One isoleucine stands out on this stretch of the target. Most of the residues around it are charged or polar, so it offers a binder a rare greasy foothold among glutamates, aspartates, lysines and an arginine. The target is a LIM zinc-binding domain-containing protein from Rhabditida, and the sequence shown may be only one domain of it. LIM domains are small folds held together by zinc ions. The binder is an antibody Fv, made of a heavy chain (H:) and a light chain (L:).

Both the structures and the binding effects described here were computed, not measured, and whether any of these designs really binds is unknown.

Target: MPEMRLPSTSVYEEFINARNEIALDIGYVAANIPKRMECHKCSGILERDEMAVIAPKLGESTGWHPACFTCTTCEQLLVDLTYCVKDDQIYCERHYAELHKPRCAACDEVR

Starting antibody: VH: EVQLQQSGAELVKPGASVKLSCKASGYTFNNYVIYWVKQRPGQGPEWIGEIRVETDYVKFNEKFKSKATLTVDKSSSTAYIQLSSLTSEDSAVYYCSSRPLEGEDPNAVDYWGQGTTLTVSS VL: DVVMTQTPKFLLVSAGDRVTITCKASQSIRDDLAWYQQKPGQSPKLLIYYASTRHTGVPDRFTGSGYGTDFTFTISAVQAEDLAVYFCQQRYFGPFTFGGGTKLEIK

Predicted structure:
């Protein structure tokens, strides 16, 4: 059970509940997936018995090669497995927050 | 049986855009991914990208991200690739292919269109 | 991107000869490699997937082997109808890259 949960169940549940209101969640490494699937990022094969990262908010049948568990916007690896979900895709906290801020053409930053 | 029928050959001028089609039959279109391959004579084929029909979600080979636009029209079971700012390097045969999301092993299927020849000439 | 290096680029052989074509991946792709045949003017035809599994209807003379980075495709006794370009494709990491192809001609 540790590989599917943080060390403290009570702290983990509080963390998950607080983050579910803002769509934050924590993925886990499945050591042996039960059947072949496509990596959600690259469409490449995840073999049966292979290690995969699973994102519970997207369901147990959606997985990634470990190197593919990256933010959809910046493509940085989500090394601590912390992710946000929008429209069936994963994001780091920063780029998820940016999805909730409408862009105003008149409000663009001058660079 | 799954069949993919591609549009006819195109002759276009540099700088133009072109839209190629791939009409699918023999399966439930929404349950498939449609992907595109570019093949120039004497070179290996290149995977351009794919579109998941149900969601319109597109994945690209980075090389083609600014060149190609992938779309689908579910009502006509037709996938499209639009190629922009054409140059002679875009002259090739373009194939569509498909793989299932459920049921069949996608690695064991062999669903290809007949190819569309695109010629970009001054 | 995974680079697929395919050799040789060209083979001229006699009917009945044994043909060997290789693909080398720049990183491990396990056995997620396909071999295709493309006859002149035709779309690709899948011959082998998962490195060694023949697609339905493919004759026994076509075989494949390999795991990891080094893969081999063999035609045990070439027939005149085997005139084609052959290429591999990896399917483990997107984008799904192809080998450069091997043109097979028969004397």
């Amino acid at each position: 059970m540790p590989e599917m949960r943080l060390p403290s169940t009570s702290v983990y549940e509080e963390f998950i509940n607080a983050r579910n209101e803002i769509a934050l969640d924590i993925g886990y490494v499945a050591a042996n997936i039960p059947k072949r699937m496509e990596c959600h990022k690259c469409s490449g094969i995840l073999e049966r018995d292979e290690m995969a990262v699973i994102a519970p908010k997207l369901g147990e049948s959606t997985g990634w090669h470990p190197a593919c568990f990256t933010c959809t916007t910046c493509e940085q690896l989500l090394v601590d497995l912390t992710y946000c979900v929008k429209d069936d895709q994963i994001y780091c906290e920063r780029h998820y927050a940016e999805l909730h801020k409408p862009r105003c053409a008149a409000c663009d930053e001058v660079r | 049986e799954v069949q993919l029928q591609q549009s006819g050959a195109e002759l276009v001028k540099p700088g133009a855009s072109v839209k190629l089609s791939c009409k699918a039959s023999g399966y439930t279109f929404n349950n498939y991914v449609i992907y595109w391959v570019k093949q120039r004579p004497g070179q290996g084929p290149e995977w351009i990208g794919e579109i998941r029909v149900e969601t319109d979600y597109v994945k690209f080979n980075e090389k083609f991200k600014s060149k190609a636009t992938l779309t689908v029209d579910k009502s006509s079971s037709t996938a499209y690739i639009q190629l922009s700012s054409l140059t002679s390097e875009d002259s090739a045969v373009y194939y569509c292919s498909s793989r299932p999301l459920e049921g069949e092993d996608p690695n064991a299927v062999d669903y290809w269109g007949q190819g569309t020849t695109l010629t970009v000439s001054s | 991107d995974v680079v697929m290096t395919q050799t040789p680029k060209f083979l001229l052989v006699s009917a009945g000869d044994r043909v060997t074509i290789t693909c080398k991946a720049s990183q491990s792709i396990r056995d997620d490699l396909a071999w295709y045949q493309q006859k002149p003017g035709q779309s690709p035809k899948l011959l082998i997937y998962y490195a060694s599994t023949r697609h339905t209807g493919v004759p026994d003379r076509f075989t494949g082997s390999g795991y990891g980075t080094d893969f081999t495709f063999t035609i045990s006794a070439v027939q005149a109808e085997d005139l084609a370009v052959y290429f591999c494709q990896q399917r483990y990491f997107g984008p799904f890259t192809f080998g450069g192809g091997t043109k097979l001609e028969i004397k």

Residues are numbered sequentially along each chain. Those with an H: or L: prefix belong to the antibody, and those without one belong to the target. The isoleucine is I45.

In the starting model, the heavy chain covered one side of the site. H:E50, H:Y57 and H:K59 in CDR-H2 reached S43, Q89 and the stretch from H40 to K41, while H:R99 and H:D105 in CDR-H3 paired with E38 and R36. The light chain covered the other side, with CDR-L1 near E47, H:N107's neighbor L:D32 against I45, L:Y50 on R36, and CDR-L3 running along S43, G44, I45, E50 and H65.

## H:N107→Q, in CDR-H3

The first variant lengthened a polar side chain that lay against I45. The mutation was predicted to be neutral, so the starting design remained the current lead. Asparagine packed on I45 before the change, and glutamine packed on it afterwards. The two side chains share the same amide chemistry and differ only modestly in size, which probably explains why so little changed.

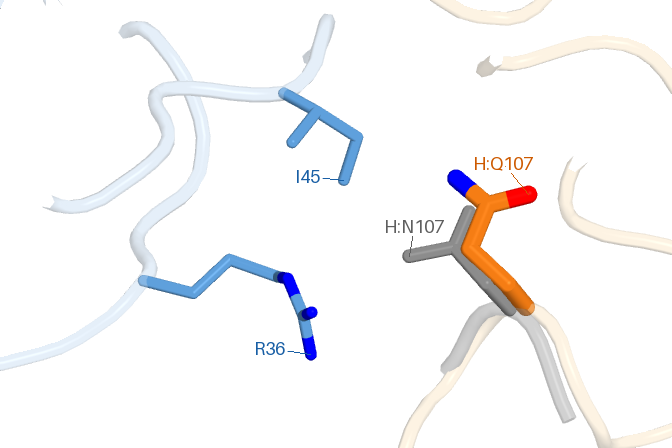
Close-up of H:N107→Q, with the old side chain in gray, the new one in orange and the target's R36 and I45 in blue. The close-ups each come from a single predicted structure, whose polar contacts are dashed; only those that persist from model to model count as bonds in the text.

## L:Y92→R, in CDR-L3

Here an aromatic residue gave way to a positively charged one beside E50 and H65. The variant was predicted to be beneficial and became the current lead. Tyrosine had hydrogen-bonded to E50 and packed on both E50 and H65. Arginine gave up that packing but formed a salt bridge with E50, and the backbone at this position kept its hydrogen bond to H65. The likely gain was a positive charge set against the target's negative one.

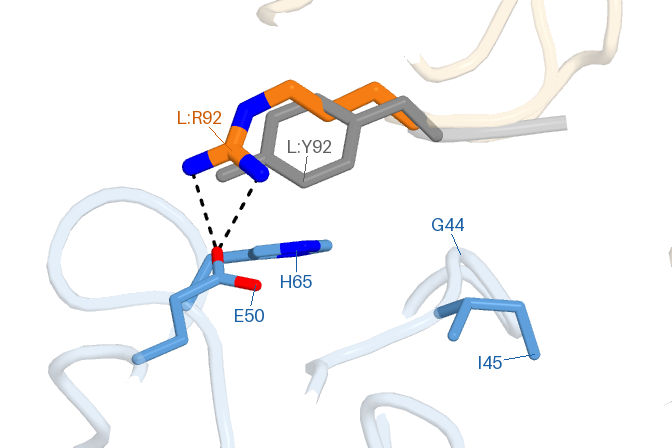
Close-up of L:Y92→R, with the target's G44, I45, E50 and H65.

## L:D31→R, in CDR-L1

This mutation reversed a charge in the loop near E47. It was predicted to be beneficial, and it was carried forward along with L:Y92→R. In the lead at that point, the aspartate made no lasting contact with the target. The new arginine packed on E47 and formed a salt bridge with it, although it also came close to the like-charged R36. L:Y50 now packed on I45 as well. Pairing with E47 plausibly outweighed the crowding of positive charge near R36.

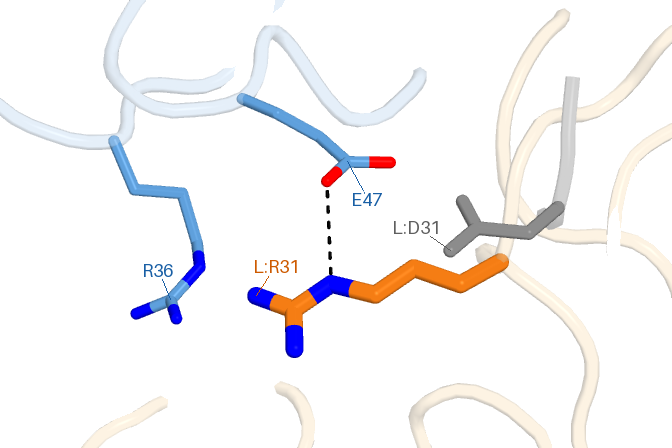
Close-up of L:D31→R, with the target's R36 and E47.

## H:R99→S, in CDR-H3

Arginine 99 held a salt bridge with E38, and this variant replaced it with a small, uncharged serine. The change was predicted to be strongly deleterious, so the lead stood. The serine could not be placed reliably in the model, and the salt bridge was gone. An acidic partner left without its positive charge is the simplest reading.

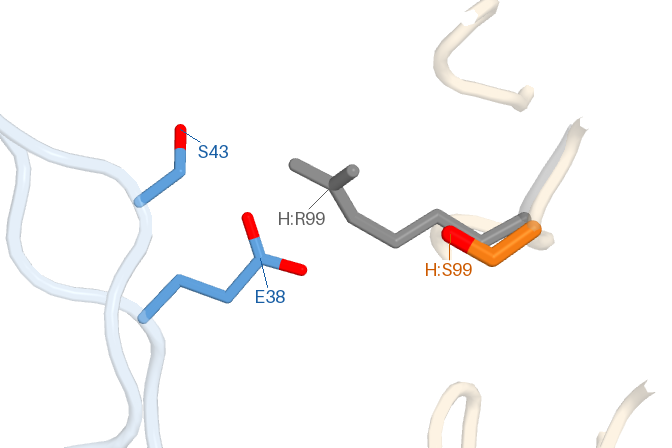
Close-up of H:R99→S, with the variant laid onto the earlier design's pose and the target's E38 and S43 shown.

## L:D32→E, in CDR-L1

Next to the newly installed L:R31, L:D32 packed on I45 and E47 while carrying the same negative charge as E47. Extending it to glutamate was predicted to be neutral, and the mutation was not kept. Glutamate packed on the same two residues and sat just as close to E47's like charge. L:Y50 lost its packing on I45, with no clear predicted cost. Since the charge was unchanged, the similar result is unsurprising.

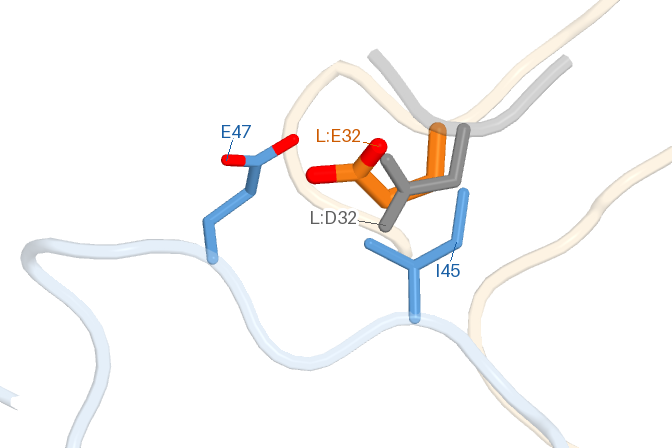
Close-up of L:D32→E, with the target's I45 and E47.

## H:R99→W, in CDR-H3

The same arginine was now exchanged for a large aromatic residue. Predictions again put the effect as strongly deleterious, and the lead did not change. Tryptophan did find contacts, packing on E38 and I45, and H:K59 gained a hydrogen bond to the backbone of C39. Against that, the salt bridge with E38 disappeared, as did H:N107's packing on I45, L:R31's salt bridge with E47 and L:Y50's packing on I45. Bulk apparently could not stand in for positive charge here.

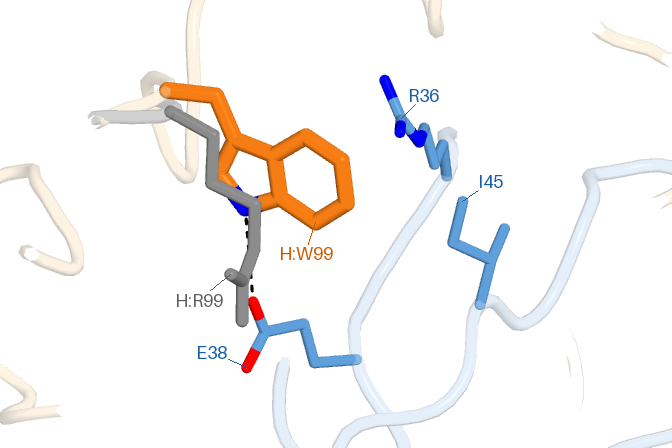
Close-up of H:R99→W, with the old binder laid onto the new pose and the target's R36, E38 and I45 shown.

## L:F93→P, in CDR-L3

Phenylalanine 93 packed on H65, and this variant put proline in its place. The mutation was predicted to be strongly deleterious and was dropped. The model gave no dependable position for the proline, and the packing on H65 was lost. Proline has no aromatic ring to lay against the histidine, which may account for much of the drop.

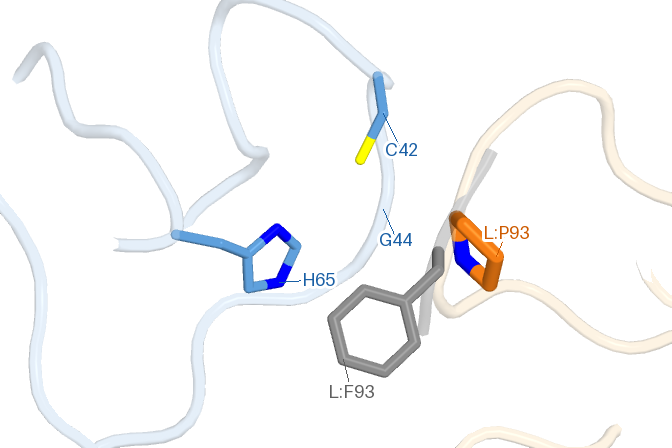
Close-up of L:F93→P, with the target's C42, G44 and H65.

## L:G94→L, in CDR-L3

One position along, a glycine made only slight contact with C42 and G44. Giving it a leucine side chain was predicted to be strongly deleterious, so glycine stayed in the current lead. The leucine had no trustworthy placement in the model. The glycine contributed little contact of its own, so the problem was more likely the added bulk than any lost interaction.

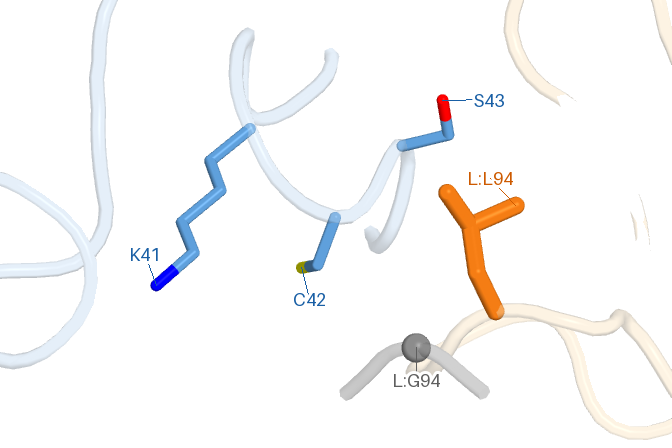
Close-up of L:G94→L, with the target's K41, C42 and S43.

## L:R30→M, in CDR-L1

This variant traded a charged side chain for an uncharged, greasier one. Arginine 30 formed a salt bridge with E47 and packed on E50. The mutation was nevertheless predicted to be beneficial, and it joined L:Y92→R and L:D31→R in the current lead. Methionine packed on E47 without the salt bridge, and H:D105 lost its own salt bridge with R36. On paper that is a net loss of contacts, so they do not explain the predicted gain.

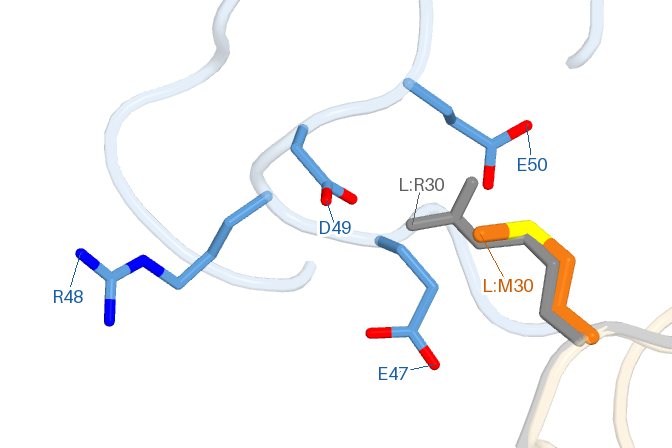
Close-up of L:R30→M, with the target's E47, R48, D49 and E50.

## L:Y50→I, in CDR-L2

Tyrosine 50 packed on both R36 and I45, and isoleucine took its place. This was predicted to be deleterious, and tyrosine was retained. The isoleucine only grazed R36, I45 and E47. It is smaller and has no aromatic ring, so it probably covered this patch less well.

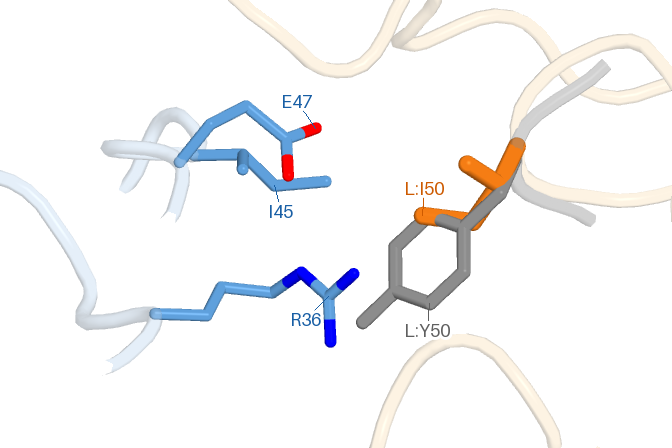
Close-up of L:Y50→I, with the target's R36, I45 and E47.

## H:K59→R, in CDR-H2

Lysine 59 hydrogen-bonded to the backbone of H40 and to S43, and it packed on K41. The swap to arginine kept the positive charge but was predicted to be deleterious, leaving the lead as it was. Arginine preserved both hydrogen bonds and added one to the backbone of K41, yet it no longer packed on that residue. The lost packing may have mattered, but the contacts explain this result only in part.

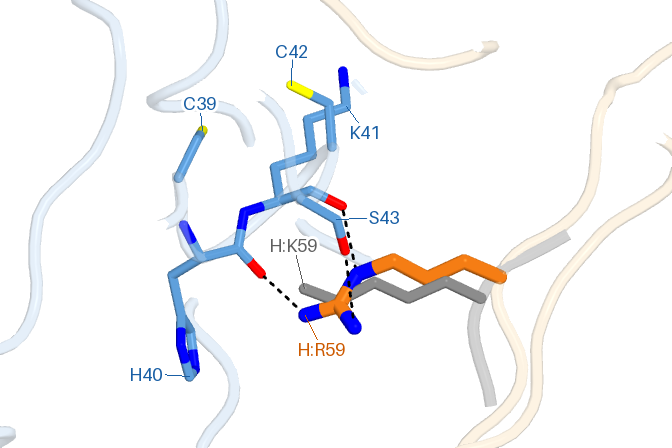
Close-up of H:K59→R, with the target's C39, H40, K41, C42 and S43.

## H:L101→F, in CDR-H3

Leucine 101 sat at the edge of the interface, just reaching E38. Replacing it with phenylalanine was predicted to be neutral, and the mutation was not adopted. The larger ring made no lasting contact with the target. With so little interaction there to begin with, there was probably little to lose.

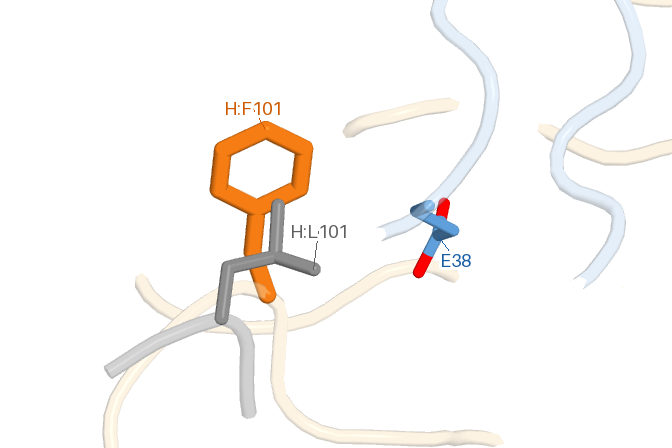
Close-up of H:L101→F, with the target's E38.

## H:R99→N, in CDR-H3

Asparagine was the third replacement tried for this arginine, which by now both packed on E38 and formed a salt bridge with it. Once more the change was predicted to be strongly deleterious, and arginine stayed. Asparagine held no stable contact with the target, and L:Y50 lost its packing on I45. Asparagine is polar but uncharged. Like serine and tryptophan before it, it could not restore the charge pairing with E38.

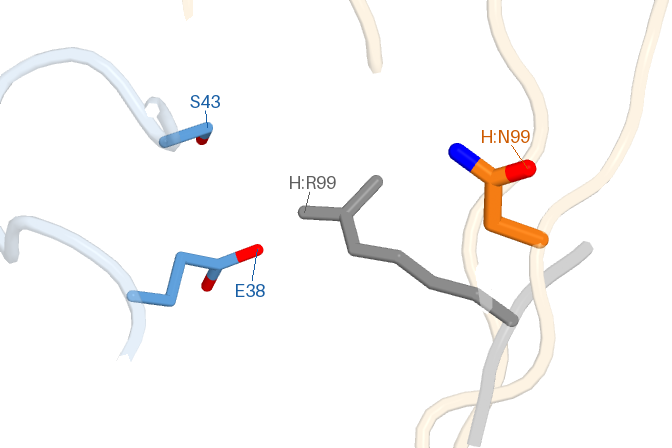
Close-up of H:R99→N, with the target's E38 and S43.

## L:R91→K, in CDR-L3

This variant exchanged one positively charged side chain for another beside I45. A neutral effect was predicted, and the current lead kept its arginine. Before and after, the residue packed on I45 and formed a backbone-to-backbone hydrogen bond with it. That bond does not involve the side chain, and the charge was the same, so a small effect makes sense.

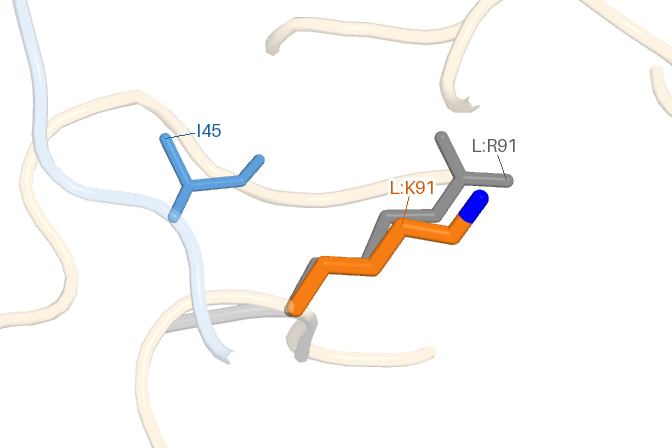
Close-up of L:R91→K, with the target's I45.

## L:D32→G, in CDR-L1

The second mutation at this position removed the side chain altogether. It was predicted to be beneficial and was carried forward. Aspartate had packed on I45 and E47 with its like charge close to E47, whereas glycine only brushed I45. Nearby, L:M30 gained packing on E50 and L:R31 gained packing on E47. Relief from the repulsion near E47 is a reasonable inference, and it fits the neutral result for glutamate, which kept the negative charge.

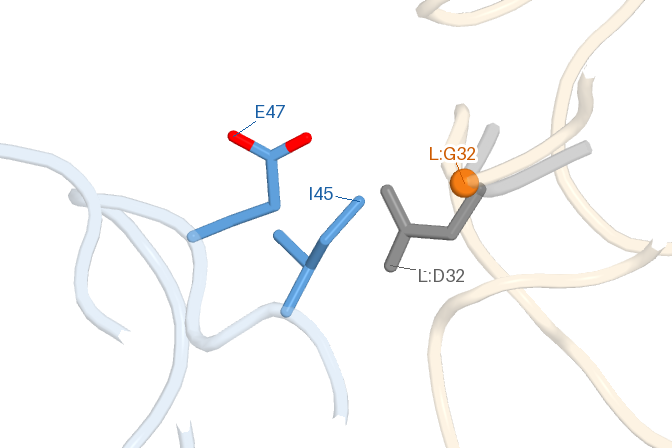
Close-up of L:D32→G, with the target's I45 and E47.

## The overall best design

The last variant was the best overall. It carried L:Y92→R, L:D31→R, L:R30→M and L:D32→G, and it was predicted to be a large improvement on the starting antibody.

Final antibody: VH: EVQLQQSGAELVKPGASVKLSCKASGYTFNNYVIYWVKQRPGQGPEWIGEIRVETDYVKFNEKFKSKATLTVDKSSSTAYIQLSSLTSEDSAVYYCSSRPLEGEDPNAVDYWGQGTTLTVSS VL: DVVMTQTPKFLLVSAGDRVTITCKASQSIMRGLAWYQQKPGQSPKLLIYYASTRHTGVPDRFTGSGYGTDFTFTISAVQAEDLAVYFCQQRRFGPFTFGGGTKLEIK

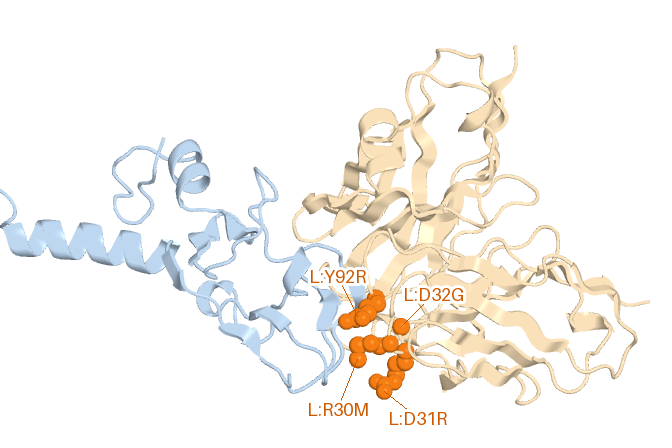
The whole final complex, with the target in pale blue, the binder in pale orange and the side chains that differ from the start as orange spheres.

## What this target wants from a binder

The predictions favor matching the target's acidic residues with positive charge. H:R99 opposite E38 was the clearest case, since serine, tryptophan and asparagine were all predicted to be strongly deleterious there. Arginine at L:92 against E50 and at L:31 against E47 followed the same logic. More positive charge was not always better, however, because methionine was preferred to arginine at L:30 for reasons the contacts leave open. Negative charge near E47 looked best avoided: at L:32, glutamate did no better than aspartate, while glycine was favored.

Around I45 and R36, the predictions favored a broad aromatic side chain at L:50, where tyrosine outdid isoleucine. H:N107 and L:R91 also touched I45, but both tolerated a close relative. At L:93, an aromatic ring against H65 was favored over proline, and at L:94 glycine was favored over the bulkier leucine. Lysine suited H:59 better than arginine, so matching charge alone was not enough beside H40, K41 and S43. H:L101, at the margin, appeared to matter little.